# Reshaping a minibinder interface by substitution

The target was the Activator of Hsp90 ATPase homologue 1/2-like C-terminal domain-containing protein.

Target sequence: MTKALNLNVPVDTLAMEFTREFDAPVAALFRAHAEPDLVKQWLGPYGLEMTIDRWDFHTGGGYRYVHSRDGENYRFNGVFHTVRPNEFVIQTFEFEGAPDMVNIEFMWFEDLGGGRSRLRGRSICPNTEARDALLSSGMEGGMTEGYERLDALLPKL

Starting minibinder: MSEAERRALREVLRVLSDYLDDPDADPQEAIERLREAMRRYPTGGPDSPTGEPPTYLDIVMGLFFYQSQFLKEEDAKRVLRDVKDALERYARSQ

Backbone model:
Amino acid sequence: MTKALNLNVPVDTLAMEFTREFDAPVAALFRAHAEPDLVKQWLGPYGLEMTIDRWDFHTGGGYRYVHSRDGENYRFNGVFHTVRPNEFVIQTFEFEGAPDMVNIEFMWFEDLGGGRSRLRGRSICPNTEARDALLSSGMEGGMTEGYERLDALLPKL
Amino acid sequence: MSEAERRALREVLRVLSDYLDDPDADPQEAIERLREAMRRYPTGGPDSPTGEPPTYLDIVMGLFFYQSQFLKEEDAKRVLRDVKDALERYARSQ
């Protein structure tokens, strides 16, 4: 079974879609997204430190965090519109270097049985320029590294 | 497109072309030259001294500078080519 990130960008849409399978129960996968002390250990690429300013992981909550390396800071925020335990999240995502370029993100947590799970995501960009900017900037590499770090974390939960 | 953005875009595209056309080019040197180009011709964005909203150039370069913090050398040519292609499309649309 492959654990590779599969990113798809459907033509003529504003969507970026992905899937990633994990060797962990869906409850562990969900917990790793819910708890800030866990999120800090995996969310983002290798070599950047994460500082969490807020992680209110519930319907109507929100988040803000900073990734830092070599004196550079990269800041992100969003709101959690919907949080259904072990099942589904709707959130926003904004890189603060590009204010008002806000994606709406859907994340399905799927039980595959046998202690395995799948994350399925869809991110809707506000326009084609935003989508192209995110894709051309190498976003997939950062997601790949984050989910590799998550693979290392999940057995400890 | 402002004159500052036009100058910045021209210089950014020049740096990208120089990097991509040179098989021995160092991606870290290219990244530093891109940072200098954006500093020399201030455009917009939250860290800009101009106070202007970010342009498309600012957005693409801001995202790229984030990604550059974890860019593997084996991926550098592909990533910087994608950035160049996006900015060239933008330039033509102006």

Nothing here was measured; all structures and outcomes are computed predictions.

## Helix 3 and the loop that follows it

The first step changed F to I at position 70, in helix 3 of the binder, and V to L at position 83, in helix 4. Predicted affinity was lower. F70 had rested against target P45, L48 and G142, whereas isoleucine kept only P45 and reached E145. Binder Y66 picked up target P45, and position 83 still only grazed target S136. Losing the ring may have been the cost, but the two substitutions were not separated. The starting design remained the template, the best design so far and the basis for the next step.

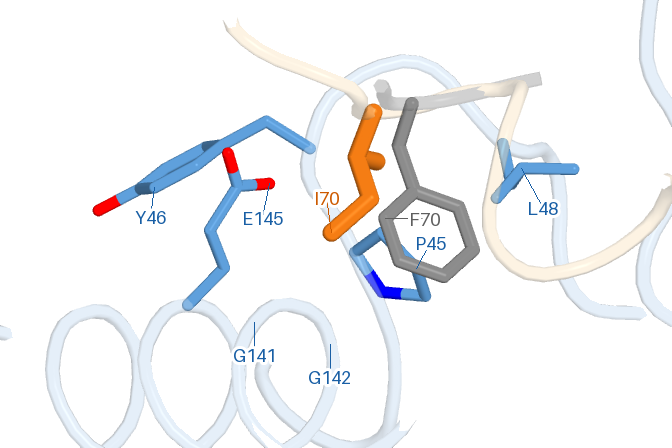
F to I at position 70 near target P45, L48, G142 and E145, with the old side chain gray, the new one orange and target residues blue. Throughout, dashed lines are the polar contacts of just the one model drawn; the discussion ignores those that don't recur across predictions.

Changing Y to I at position 66 and F to S at position 70, both in helix 3, left the modelled interaction about as strong. Y66 had lain among target L48, H67, Y74 and F76, hydrogen bonding to H67. Isoleucine kept Y74 and F76 and added F95. S70 traded the ring's packing for a hydrogen bond to target E145. Among other shifts, binder D47 gained a salt bridge to target R75, while binder R35 approached the like-charged target R69. Gains may have offset losses, and the template was kept.

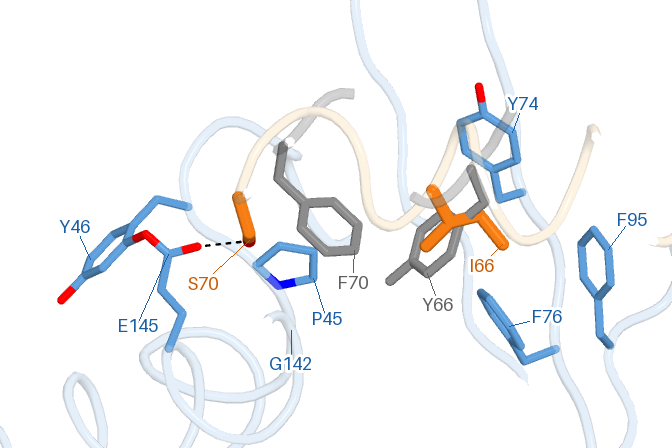
Y to I at position 66 and F to S at position 70, with target P45, Y74, F76, F95 and E145.

With L to I at position 63, also in helix 3, predicted affinity was essentially unchanged. Isoleucine preserved leucine's contacts with target F95, A133 and L134 and added M101 and S137, although binder P46 and Q69 lost target G97 and L48, respectively. This mostly hydrophobic patch appeared to accept either isomer. Leucine stayed.

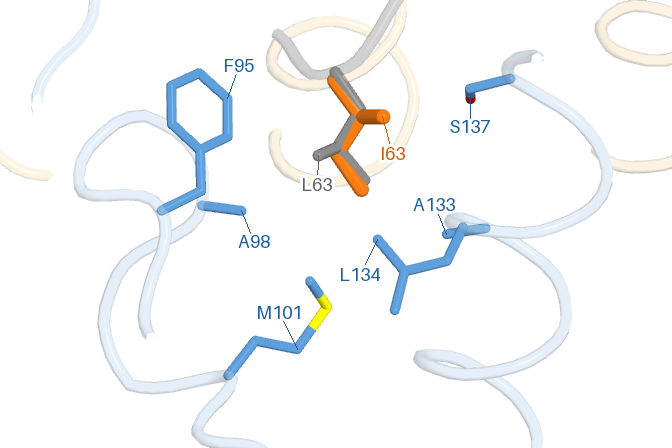
L to I at position 63, with target F95, M101, A133, L134 and S137.

The next step combined Q to F at position 69, in helix 3, with K to T at position 72, in the following loop. The design was predicted to bind far more tightly. Q69 had touched target L48, R69 and Y74, with hydrogen bonds to the latter two. Phenylalanine gave up those bonds but kept all three neighbours and added P45. K72 had only brushed target E145, and threonine made no lasting contact. Elsewhere, the gains included a salt bridge from binder D47 to target R75 and packing of binder F64 against target S137. An aromatic ring plausibly suited the proline, leucine and tyrosine surface better than a polar amide, though neither substitution was tested alone. Both entered the template.

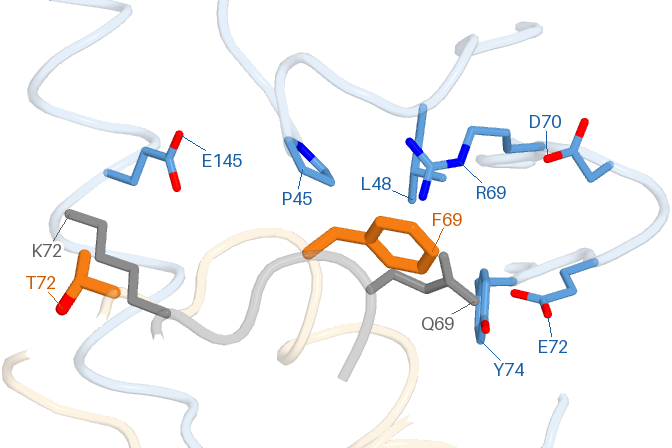
Q to F at position 69 and K to T at position 72, with target P45, L48, R69, Y74 and E145.

## The flanking helices and the surface around target Y74

Substituting L to F at position 80, in helix 4, made little difference to the modelled interaction. Neither side chain engaged the target consistently, which probably explained the indifference, although binder F64 lost its contact with target S137. The substitution was not adopted.

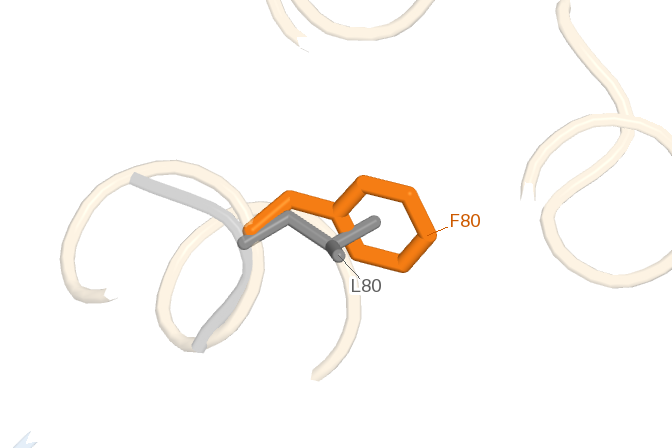
L to F at position 80, with no target residue near enough to draw.

Together, R to Q at position 35, in helix 2, and F to N at position 65, in helix 3, were predicted to destabilize the complex. R35 had formed a salt bridge with target E72 and a hydrogen bond with Y74, while the shorter, neutral glutamine held neither. N65 still lay against target Y74, as F65 had. The lost charge pair was a likely cost, but removing the ring at 65 could also have contributed. The template stood.

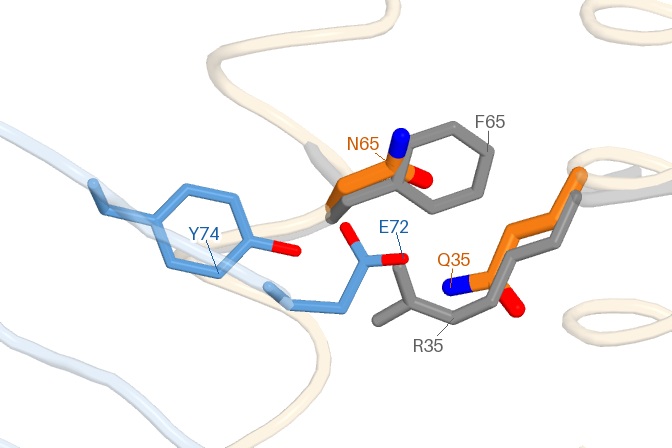
R to Q at position 35 and F to N at position 65, with target E72 and Y74.

Predicted affinity hardly moved after Q to E at position 28, in helix 2. The position had no persistent target partner before or after, so the added negative charge apparently had little to attract or repel. Glutamine was retained.

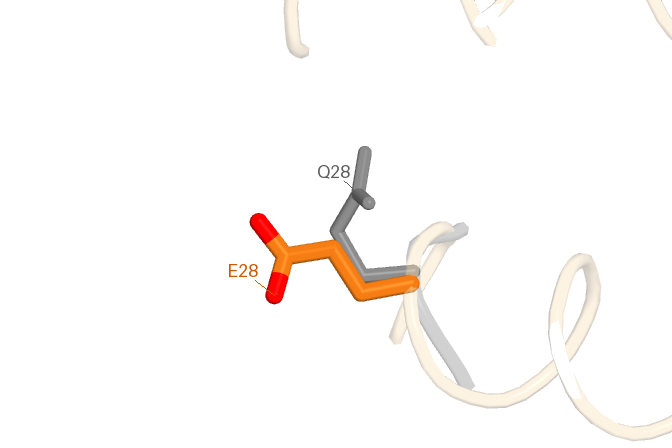
Q to E at position 28, with no target residue within drawing distance.

## Helix 3 and its neighbours

A step pairing Q to K at position 67, in helix 3, with V to I at position 79, in helix 4, made the modelled interaction much weaker. Q67 had fitted against target S137, G138 and M139, and lysine exchanged S137 for P45. Nearby, binder F64, F69 and F70 lost target S137, P45 and G44, respectively. Position 79 touched target G138 either way. A longer, charged side chain at 67 may have unsettled its neighbours, although the extra bulk at 79 could not be excluded. Both substitutions were dropped.

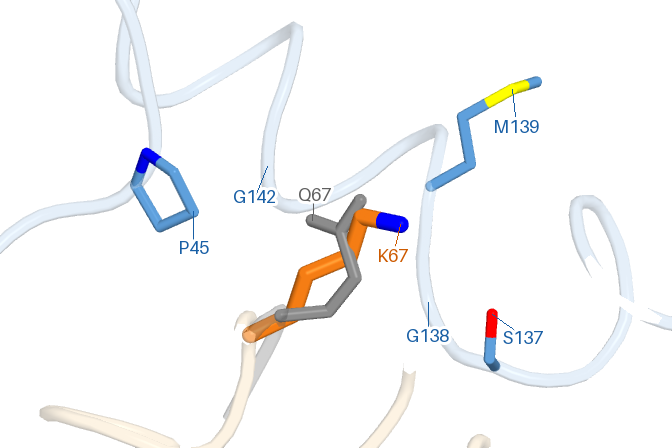
Q to K at position 67, with target P45, S137, G138 and M139.

The design carrying Y to N at position 56 and Q to L at position 67, both in helix 3, was predicted to bind far more weakly. Y56 had covered target E129 and A133, but asparagine had no stable partner. L67 held target S137 and let go of G138 and M139. Packing also thinned between the two sites, as binder I59 lost target M101, and binder V60 and L63 lost target A133. Either substitution could have loosened the seating of the helix, and neither was kept.

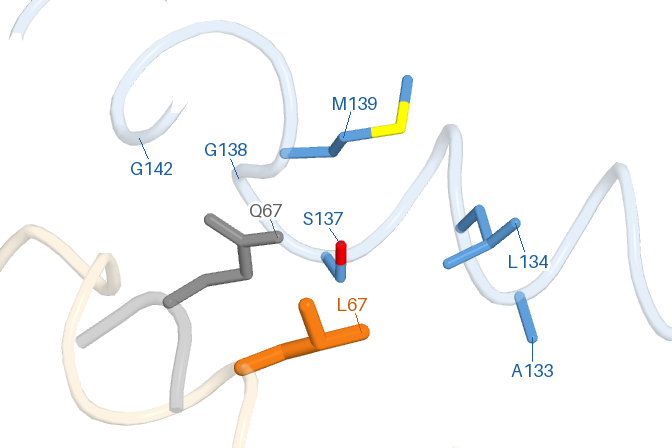
Q to L at position 67, with target S137, G138 and M139.

On its own, F to Y at position 65 lowered predicted affinity. The ring still met target Y74, and the residue gained a backbone hydrogen bond to target R69, so the contacts did not explain the decline. F65 stayed in the template.

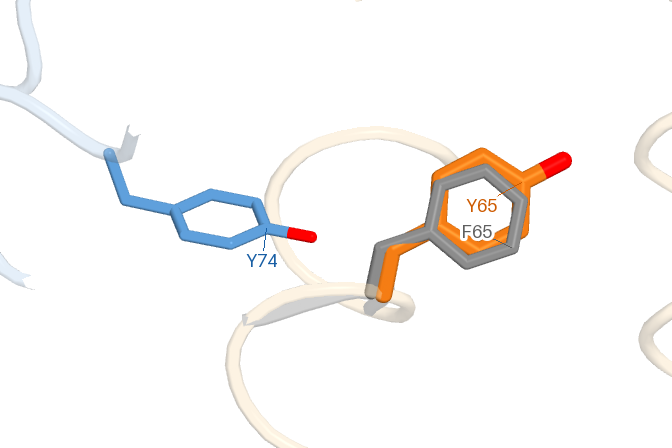
F to Y at position 65, beside target Y74.

Next came P to A at position 54, in the loop before helix 3, and F to P at position 69, which together were predicted to destabilize the complex severely. In the template, P54 had touched target P99, and F69 had spanned target P45, L48, R69 and Y74. The variant could not be placed reliably on the target, leaving its contacts unknown. Proline lacks both an aromatic surface and the backbone NH that helices use for hydrogen bonding, so it was a plausible cause, though not an isolated one. The pair was discarded.

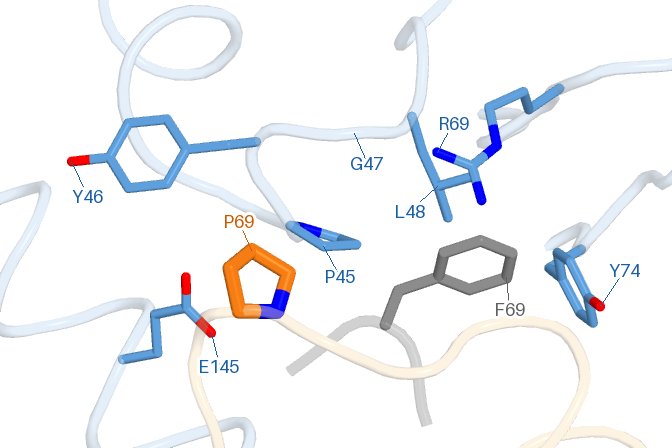
F to P at position 69, laid onto the template's pose near target P45, L48, R69 and Y74.

## Helix 4 opposite target S136

Changing A to Y at position 86, in helix 4, gave a much lower predicted affinity. Alanine had scarcely reached target S136. Tyrosine pressed against it, while binder D82 lost its own contact with that serine. The large, rigid ring may have fitted poorly here, though this exchange alone hardly explained so large an effect. The template was unchanged.

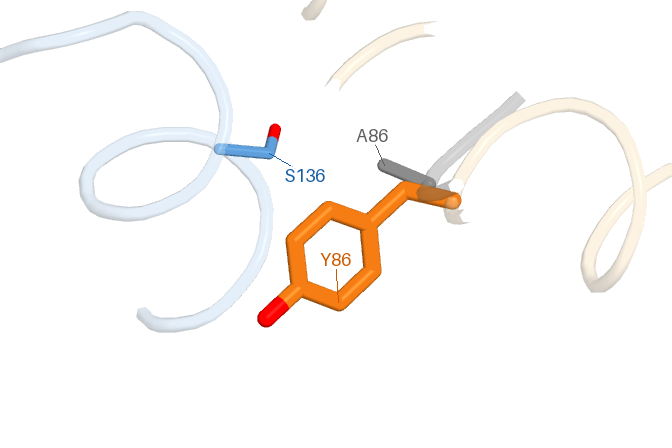
A to Y at position 86, beside target S136.

With A to L at position 86, the modelled interaction got stronger. Leucine settled against target D132 and S136 without displacing binder D82, and binder Y56 gained a hydrogen bond to the backbone of target E129. Compared with tyrosine, a medium-sized aliphatic side chain seemed to fill the space without crowding it. This design became the template.

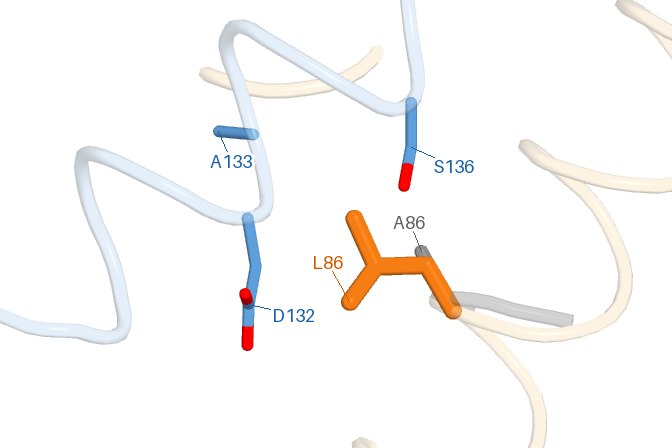
A to L at position 86, with target D132, A133 and S136.

Two substitutions in helix 4, V to Y at position 83 and R to V at position 89, lowered predicted affinity sharply. V83 had only skimmed target S136 and S137, whereas tyrosine packed against them and hydrogen bonded to their backbone. V89 lost arginine's marginal contact with target D132. Farther away, binder F69 gained target E72, but binder R35 lost its packing on E72 and its hydrogen bond to target Y74, and binder Y56 lost its bond to target E129. Bulk at 83 may have shifted the binder, with the lost charge at 89 another possible factor. Neither was carried forward.

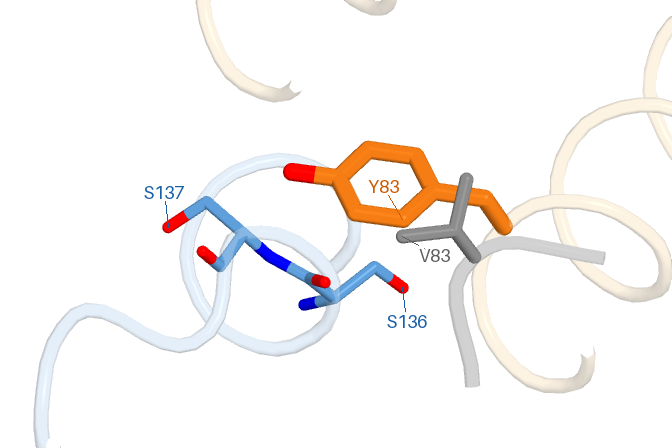
V to Y at position 83, with target S136 and S137.

## The aromatic cluster of helix 3

After F to Y at position 69, the design was predicted to bind about as tightly as the template. Tyrosine retained target P45, L48, R69 and Y74 and added G47. The shared ring apparently did the work, with little effect from the hydroxyl, and F69 remained.

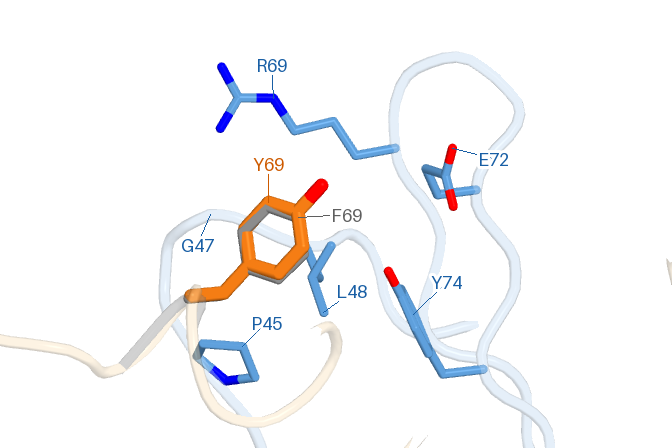
F to Y at position 69, with target P45, G47, L48, R69 and Y74.

Combining F to N at position 65 with F to D at position 70 made the modelled interaction far weaker. F65 had leaned on target Y74, and F70 on target G44, P45, G142 and E145. No trustworthy arrangement of the new complex emerged. Serine at 70 had been tolerated in another pairing, so ring loss there was probably not the whole story. Aspartate might have repelled target E145, compounding the loss of the ring at 65. The template was retained.

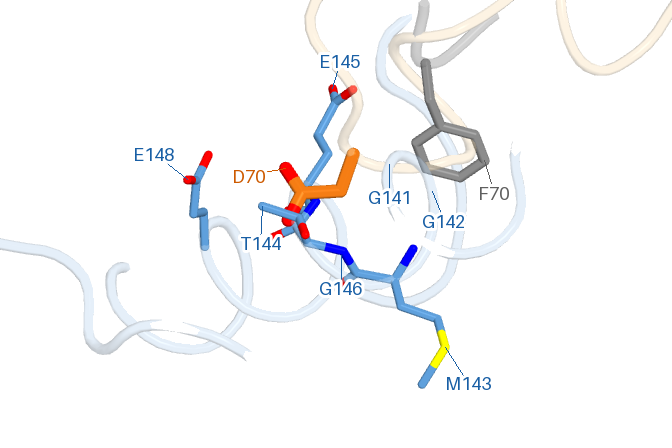
F to D at position 70, laid onto the template's pose near target G142, E145 and E148.

The single substitution Y to L at position 66 was predicted to destabilize the complex. Leucine kept target P45, Y74 and F76 but lost L48 and H67, including the hydrogen bond to the histidine. Binder R35 also lost its bond to target Y74. Tyrosine's reach and hydroxyl probably mattered, and the earlier neutral result with isoleucine may have reflected compensation from the accompanying S70 or other new contacts. Y66 stayed.

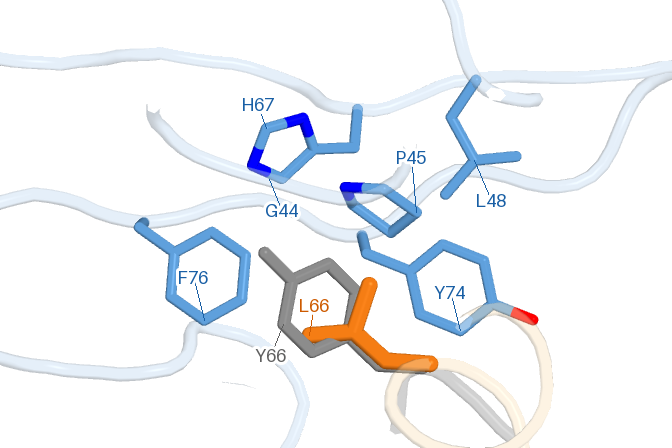
Y to L at position 66, with target P45, L48, H67, Y74 and F76.

## The interface as a whole

The best design carried Q to F at position 69, K to T at position 72 and A to L at position 86. It was predicted to bind far more tightly than the starting design, and its interface was modelled with confidence.

Final sequence: MSEAERRALREVLRVLSDYLDDPDADPQEAIERLREAMRRYPTGGPDSPTGEPPTYLDIVMGLFFYQSFFLTEEDAKRVLRDVKDLLERYARSQ

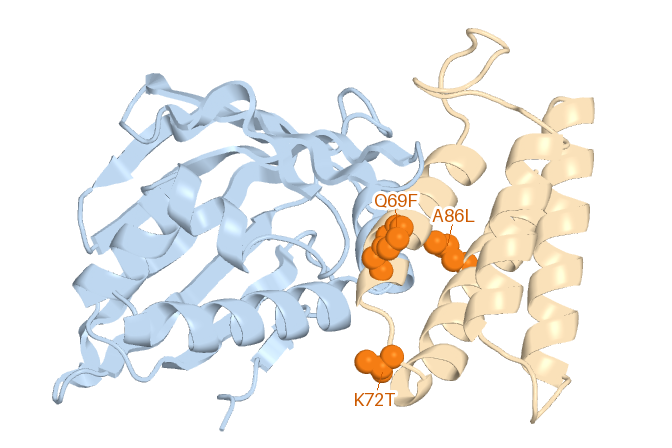
The whole final complex, with the target pale blue, the binder pale orange and the side chains that differ from the start as orange spheres.

The predictions favored a largely hydrophobic face on binder helix 3. Aliphatic I59, V60 and L63 covered the patch around target F95, M101 and A133, with isoleucine also acceptable at 63. An aromatic ring at 69, either F or Y, suited target P45, L48 and Y74. Tyrosine at 66 reached target H67, and nothing tried improved on phenylalanine at 65 or 70. Around this core, the favored design had leucine at 86 against target D132 and S136, and it kept Y56 beside target E129, neutral Q67 along target S137 to M139, and salt bridges from R35 and D47 to target E72 and R75.

The predictions argued against tyrosine at 65 or 86 and leucine at 66. On the less direct evidence of paired substitutions, they also disfavored proline at 69, aspartate or isoleucine at 70, lysine or leucine at 67, larger residues at 83, and giving up R35, Y56 or F65. Extra contacts alone did not ensure higher predicted affinity, especially when established ones were lost elsewhere.